# Exploring a minibinder against an archaeal Alba-like protein

The target is a DNA/RNA-binding protein Alba-like domain-containing protein from Archaea.

Target sequence: MRTIYVGRKPVHAYVAAVLRAMQDGDRDVEIVARGNSMRTAIDTAEICRRRNGNIAGNLPPEMFNRGVEIGTEEMQMDDKVRVLSYVKIHLEGIGDMPDDSEE

Starting binder sequence: SAEEEFLRRLRESRPEFERRLRDGARRQGLSEDDFEDYIDNLFFNIYHIFLDELKRNPRLSRRDMRRIIREGLEEGEEELRQ

None of these binders was made or tested in a laboratory, so every structure and binding effect is a prediction.

## 1. What does R70Q do in the binder's third helix?

Binder R70 has no lasting contact with the target. Replacing it with glutamine leaves computed binding about level. Q70 finds no partner either, which probably explains why removing the charge matters so little. The starting design remains the parent, meaning the best design so far, on which the next variant is built.

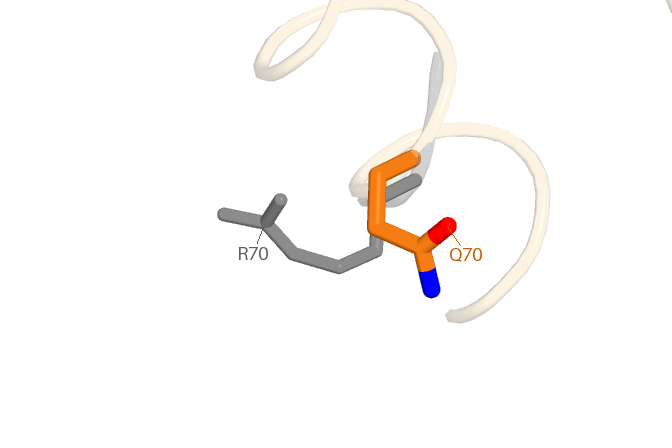
R70Q is shown with the old side chain in gray and the new one in orange, while target residues, blue in these close-ups, are too distant to appear. Each close-up shows one of several predicted models, with close polar atoms joined by dashes; the text counts only contacts that most of the models share.

## 2. How does L10I+F43T+F44W compare with the parent?

In binder helix 2, F44 lies against target R34, E73, E74, M75, R82 and L84, and F43 rests on target M77. Binder L10, in helix 1, has no steady partner. The variant ranks about the same and is not kept.

W44 reaches target V32 and Y86 and hydrogen-bonds to E73, while I10 and T43 only graze target M77. Binder H48 gains a backbone hydrogen bond to target Y5 but loses its bond to R34 and its packing on E73. The gains and losses may cancel.

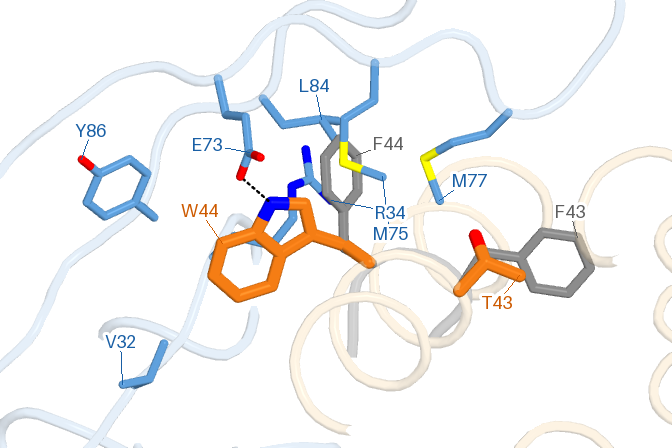
F44W and F43T appear with target V32, R34, E73, M75, M77, L84 and Y86.

## 3. What is the effect of D37H?

Binder D37 sits in helix 2 without consistently reaching the target. The calculation shows no real preference for histidine, and the parent stays. H37 lies against the target loop at G35 and N36 and hydrogen-bonds to the N36 backbone. The loop is therefore within reach, although these contacts apparently bring little net benefit.

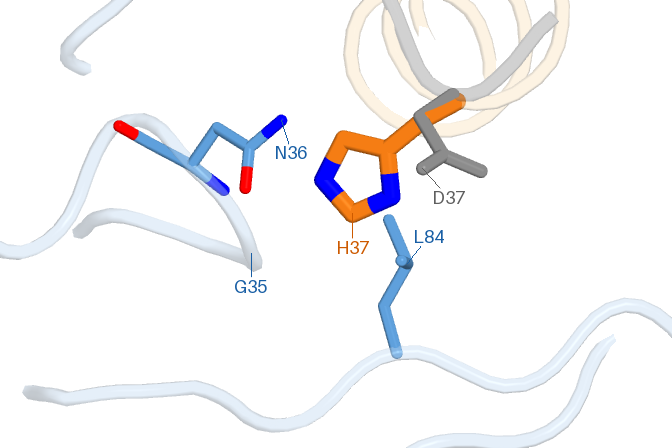
D37H is shown beside target G35, N36 and L84.

## 4. What happens with Q28S+L30M?

Binder Q28, in helix 1, hydrogen-bonds to target R8, and L30, in the following loop, leans on the same arginine. Computed binding hardly moves, so neither mutation is kept. The short serine only brushes R8, M30 preserves the packing, and binder Q82 loses touch with target P10. The glutamine's hydrogen bond seems dispensable.

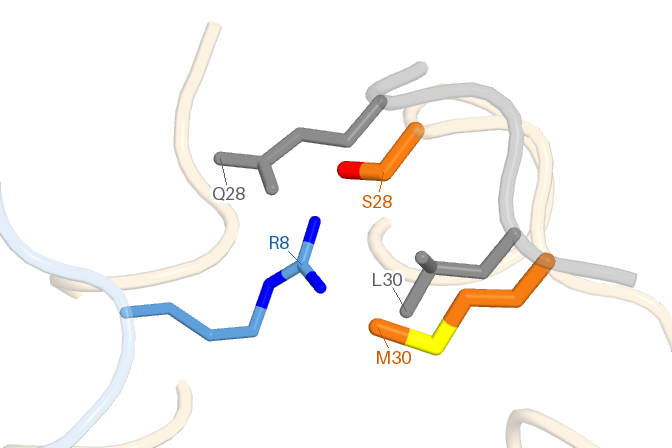
Q28S and L30M are drawn with target R8.

## 5. What about L30M alone?

This time only binder L30, which rests against target R8, changes. The variant ranks level with the parent and is set aside. M30 meets the same arginine, and binder H48 gains a backbone hydrogen bond to target Y5. Either nonpolar side chain can probably cover the hydrocarbon stretch of R8.

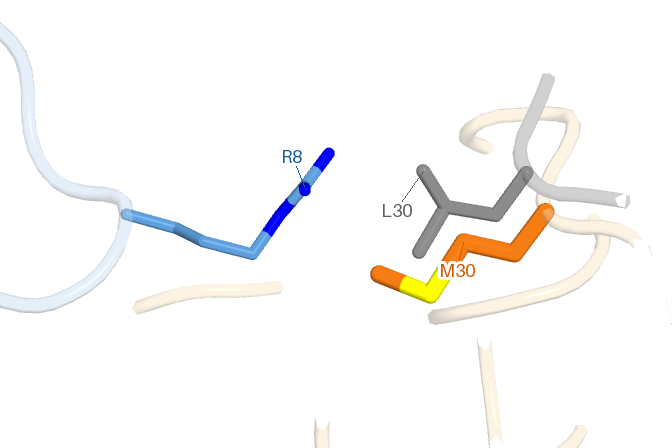
L30M is shown next to target R8.

## 6. How does L42I+F44M+Q82R fare?

Binder L42, in helix 2, has no regular target contact, F44 covers the target strands around M75 and L84, and the terminal Q82 touches target P10. The calculation disfavors the combination.

M44 retains only target R34, M75 and L84, I42 stays out of contact, and the new arginine skims target R8. Binder E78 loses its salt bridge to target K9, though binder D34 and D37 gain hydrogen bonds to target N36. Thinner packing or the lost salt bridge could be responsible, but no single mutation can be blamed.

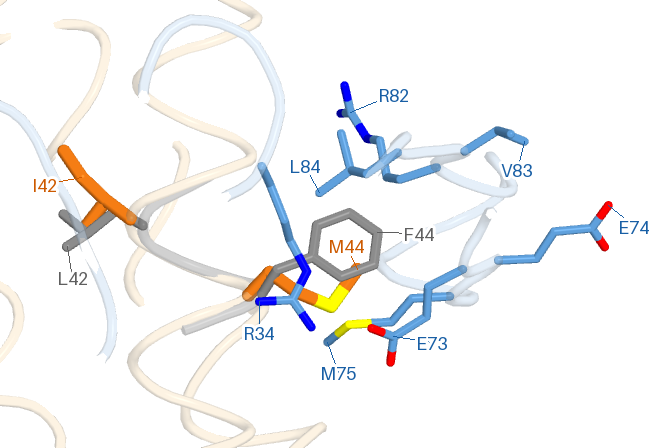
F44M and L42I appear with target residues including R34, M75 and L84.

## 7. What follows from L7A+D40E+Y47R?

Binder L7 in helix 1 and Y47 in helix 2 both touch target M75, while binder D40 packs against target R82 and forms a salt bridge with it. Computed binding is essentially unchanged, and the parent stands.

E40 pairs with both R34 and R82 of the target, and R47 pairs with target E73 while still touching M75. However, A7 no longer reaches the target, and binder F44 and N45 give up some contacts. The added salt bridges may merely offset those losses.

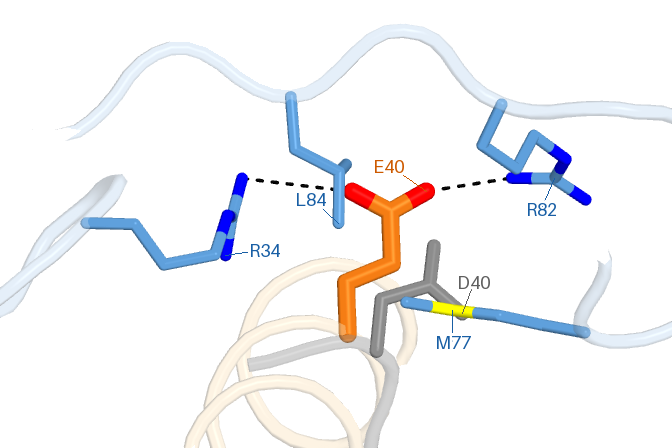
D40E is shown among target R34, M77, R82 and L84.

## 8. What does E79M change?

Binder E79, in helix 3, lies along the target loop of G7, R8 and K9 and hydrogen-bonds to the R8 backbone. With methionine, computed binding goes down sharply. No reliable bound arrangement emerges, so new contacts cannot be described. Methionine cannot replace a carboxylate as a strong hydrogen-bond acceptor, which suggests that E79 anchors the binder to this loop.

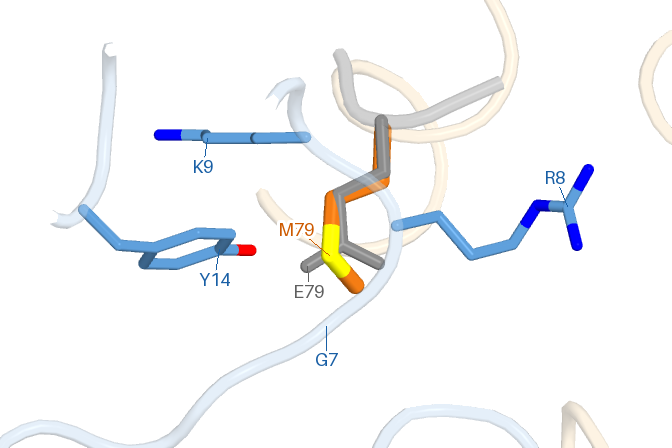
E79M is drawn with target G7, R8, K9 and Y14.

## 9. Where does D37E+N45M rank?

In binder helix 2, D37 has no steady partner, while N45 touches target Y5 and hydrogen-bonds to target R34 and the V6 backbone. The variant ranks better and becomes the parent.

E37, one carbon longer than aspartate, hydrogen-bonds to the side chain and backbone of target N36 and rests on L84. M45 keeps only the Y5 packing, and binder D52 loses its bond to that tyrosine. Glutamate's reach is a plausible source of the gain, although neither mutation is tried alone.

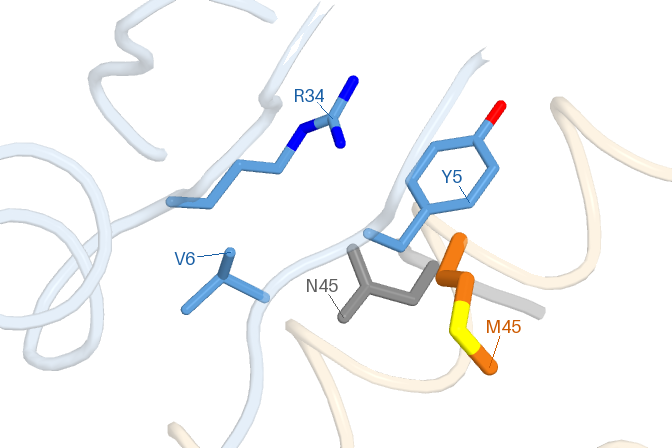
N45M appears beside target Y5, V6 and R34.

## 10. Does G24A make a difference?

Binder G24 lies in helix 1 and makes no sustained contact with the target. Alanine is disfavored by the calculation, so glycine stays. A24 does not engage the target either, and the contacts leave the result unexplained. The added methyl group might disturb the binder's own packing.

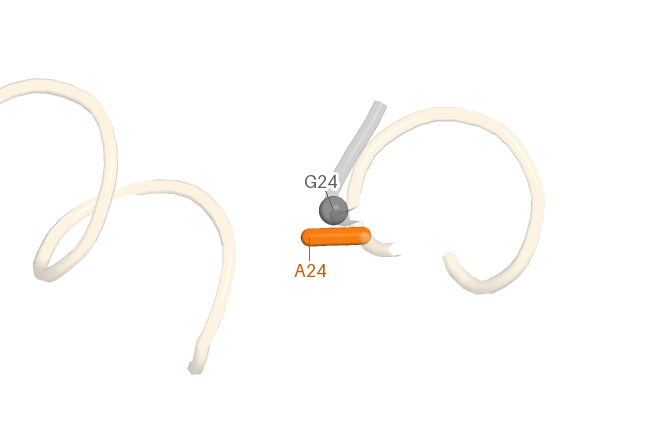
G24A is shown with no target residue near enough to draw.

## 11. How does F44M behave by itself?

Binder F44 still spans target R34, E73, E74, M75, R82 and L84. Computed binding goes down with methionine. M44 touches the same residues, but binder L30 slips off target R8, and binder E37 loses target L84 and its bond to the N36 backbone. In this parent, exchanging a rigid ring for a flexible chain may shift how the binder sits.

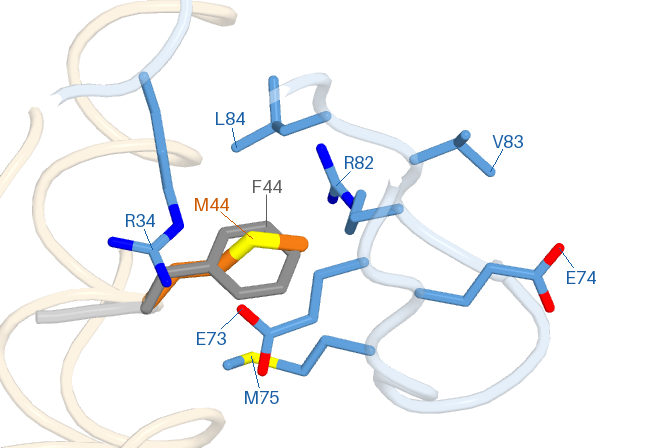
F44M is drawn with target residues including R34, E73, M75, R82 and L84.

## 12. What comes of N41F?

Binder N41, in helix 2, rests against target R34 and hydrogen-bonds to its backbone. The variant ranks far worse. F41 lies against target Y5, V6, G7 and R34 without that bond, and binder E37 again loses target L84 and the N36 backbone. A bulky ring probably displaces its neighbors at a site suited to a small polar group.

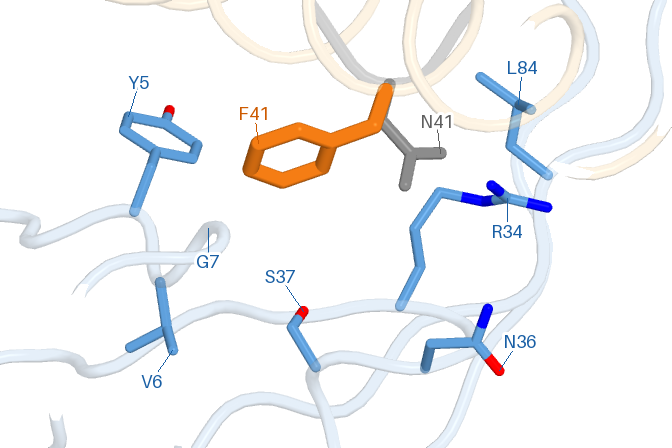
N41F appears with target Y5, V6, G7, R34, N36, S37 and L84.

## 13. What does the combination L30M+F44M+M45N do?

Binder L30 touches target R8, F44 covers the target strands, and M45, here returning to asparagine, touches target Y5. The calculation favors this variant, and all three mutations pass into the new parent.

M30 stays against R8, and M44 keeps the ring's partners except E74. N45 regains its hydrogen bond to target R34. Binder N41 trades its bond to the R34 backbone for bonds to that side chain and the target V6 backbone, and binder E37 adds packing on target G35.

Alone, L30M is neutral and F44M is disfavored, so context appears to matter. The rearranged polar network may accommodate M44, but N45 is no guarantee, since variant 6 also has it.

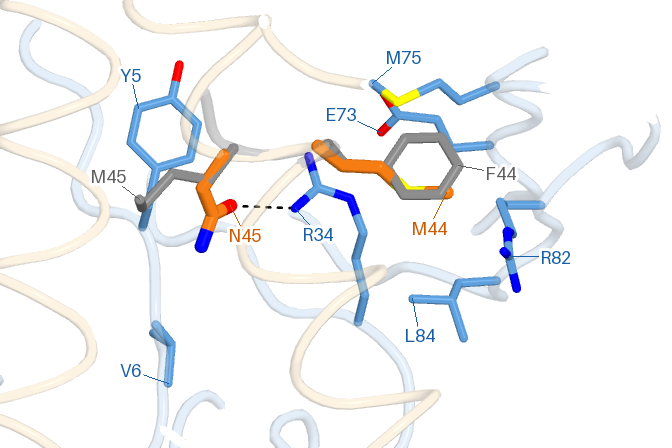
F44M and M45N are shown with target Y5, V6, R34, E73, M75, R82 and L84.

## 14. How does the design respond to Y47I+L80Y?

Binder Y47 lies on target M75, while L80, in binder helix 3, only grazes target R8. The pair ranks worse and is dropped. I47 still meets M75, and Y80 remains at the fringe of R8. Binder H48 even gains a hydrogen bond to target R34, so the contacts offer no clear explanation. Isoleucine may cover M75 less well, but its effect is not separated from that of L80Y.

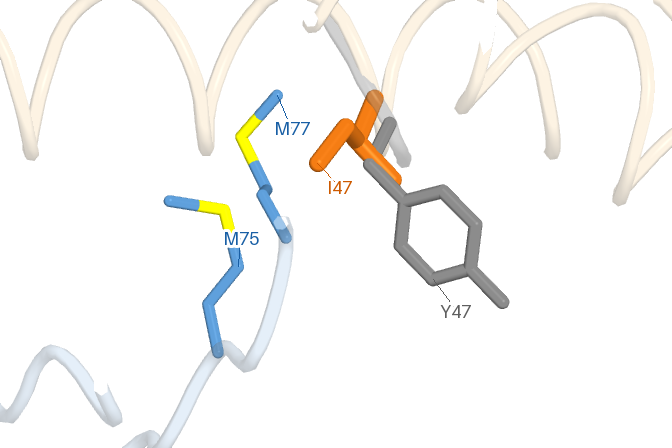
Y47I is drawn beside target M75 and M77.

## 15. What is the result of Q28A?

Binder Q28 hydrogen-bonds to target R8 from helix 1. With alanine, computed binding goes up, and this variant takes over as parent. A28 scarcely reaches R8, and no new contact accounts for the gain. Alanine's strong preference for helices may help, which would also fit the lack of benefit from serine in variant 4.

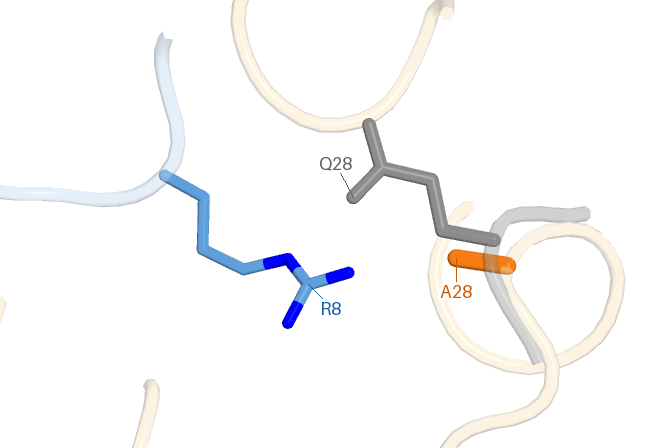
Q28A appears next to target R8.

## 16. What happens with R14K+D40F?

Binder R14, in helix 1, sits near the similarly charged target R82. Binder D40 forms a salt bridge with that arginine and packs against it and target L84. The calculation strongly disfavors the variant.

K14 gains a salt bridge to target D78. F40 touches target M77 and R82 but offers no countercharge, and binder D34 and E37 lose hydrogen bonds to target N36. Losing the acid is a likely cause, consistent with glutamate being tolerated in variant 7, though R14K may contribute.

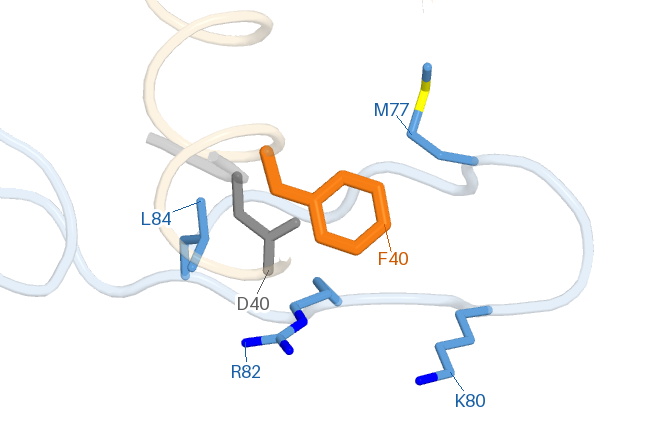
D40F is shown among target M77, K80, R82 and L84.

## 17. How does A2Q compare?

Binder A2, at the start of helix 1, has no persistent target contact. The ranking is about the same with glutamine, and the parent is retained. Q2 gains no partner, so this position probably has little bearing on the interface.

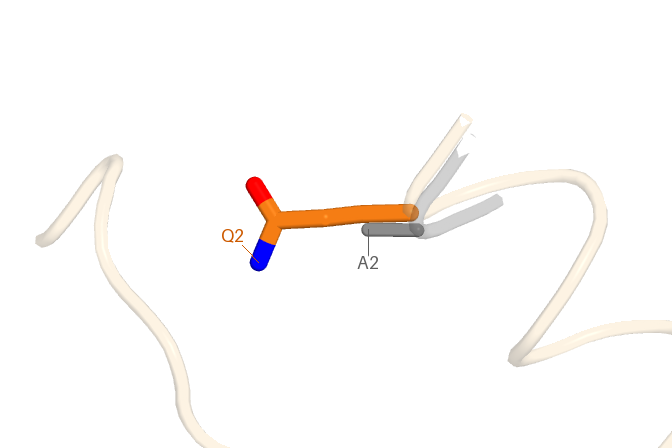
A2Q is shown without target residues, as none lies close by.

## 18. What does M44N+E79W do?

Binder M44 sits on target R34, E73, M75, R82 and L84, while binder E79 holds the target loop from G7 to K9. Computed binding goes down steeply, and the variant cannot be placed on the target with confidence. It probably sacrifices both nonpolar packing and a backbone hydrogen bond. Since replacing E79 alone is already very costly in variant 8, the share due to M44N is unknown.

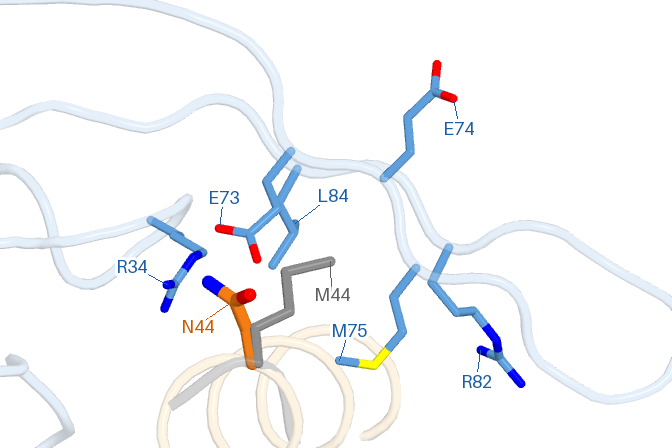
M44N is laid onto the parent's pose beside target R34, E73, E74, M75, R82 and L84.

## Which design ranks best overall?

Variant 15 carries Q28A+L30M+D37E+F44M relative to the starting design. It ranks far better than the start, and its interface is predicted with confidence.

Final binder sequence: SAEEEFLRRLRESRPEFERRLRDGARRAGMSEDDFEEYIDNLFMNIYHIFLDELKRNPRLSRRDMRRIIREGLEEGEEELRQ

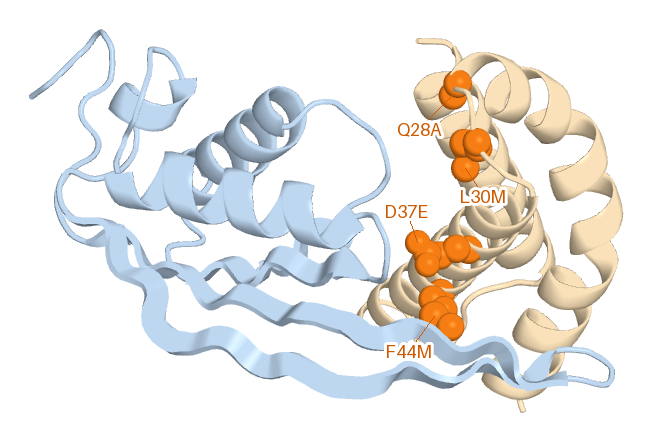
The whole complex shows the target in pale blue and the binder in pale orange, with side chains that differ from the start as orange spheres.

## What does this target want from a binder?

The predictions favor a helix laid across the target's strands, with acidic and small polar groups around a nonpolar center. The clearest preferences are for glutamate at binder position 79, bonding to the target R8 backbone, and asparagine at 41, bonding to target V6 and R34. Combined mutations also point to an acid at 40 facing target R82 and a glutamate at 37 reaching target N36.

At the center, binder position 44 suits a sizeable nonpolar side chain against target M75 and L84. Methionine there is favored only in the company of binder M30, E37 and N45. The best design also keeps binder F43 and Y47 over target M77 and M75, and in helix 1 the calculation prefers glycine at 24 and alanine at 28.

The predictions argue against hydrophobic replacements at binder positions 41 and 79, and probably at 40. They also give little reason to add contacts or salt bridges at the expense of the existing polar anchors.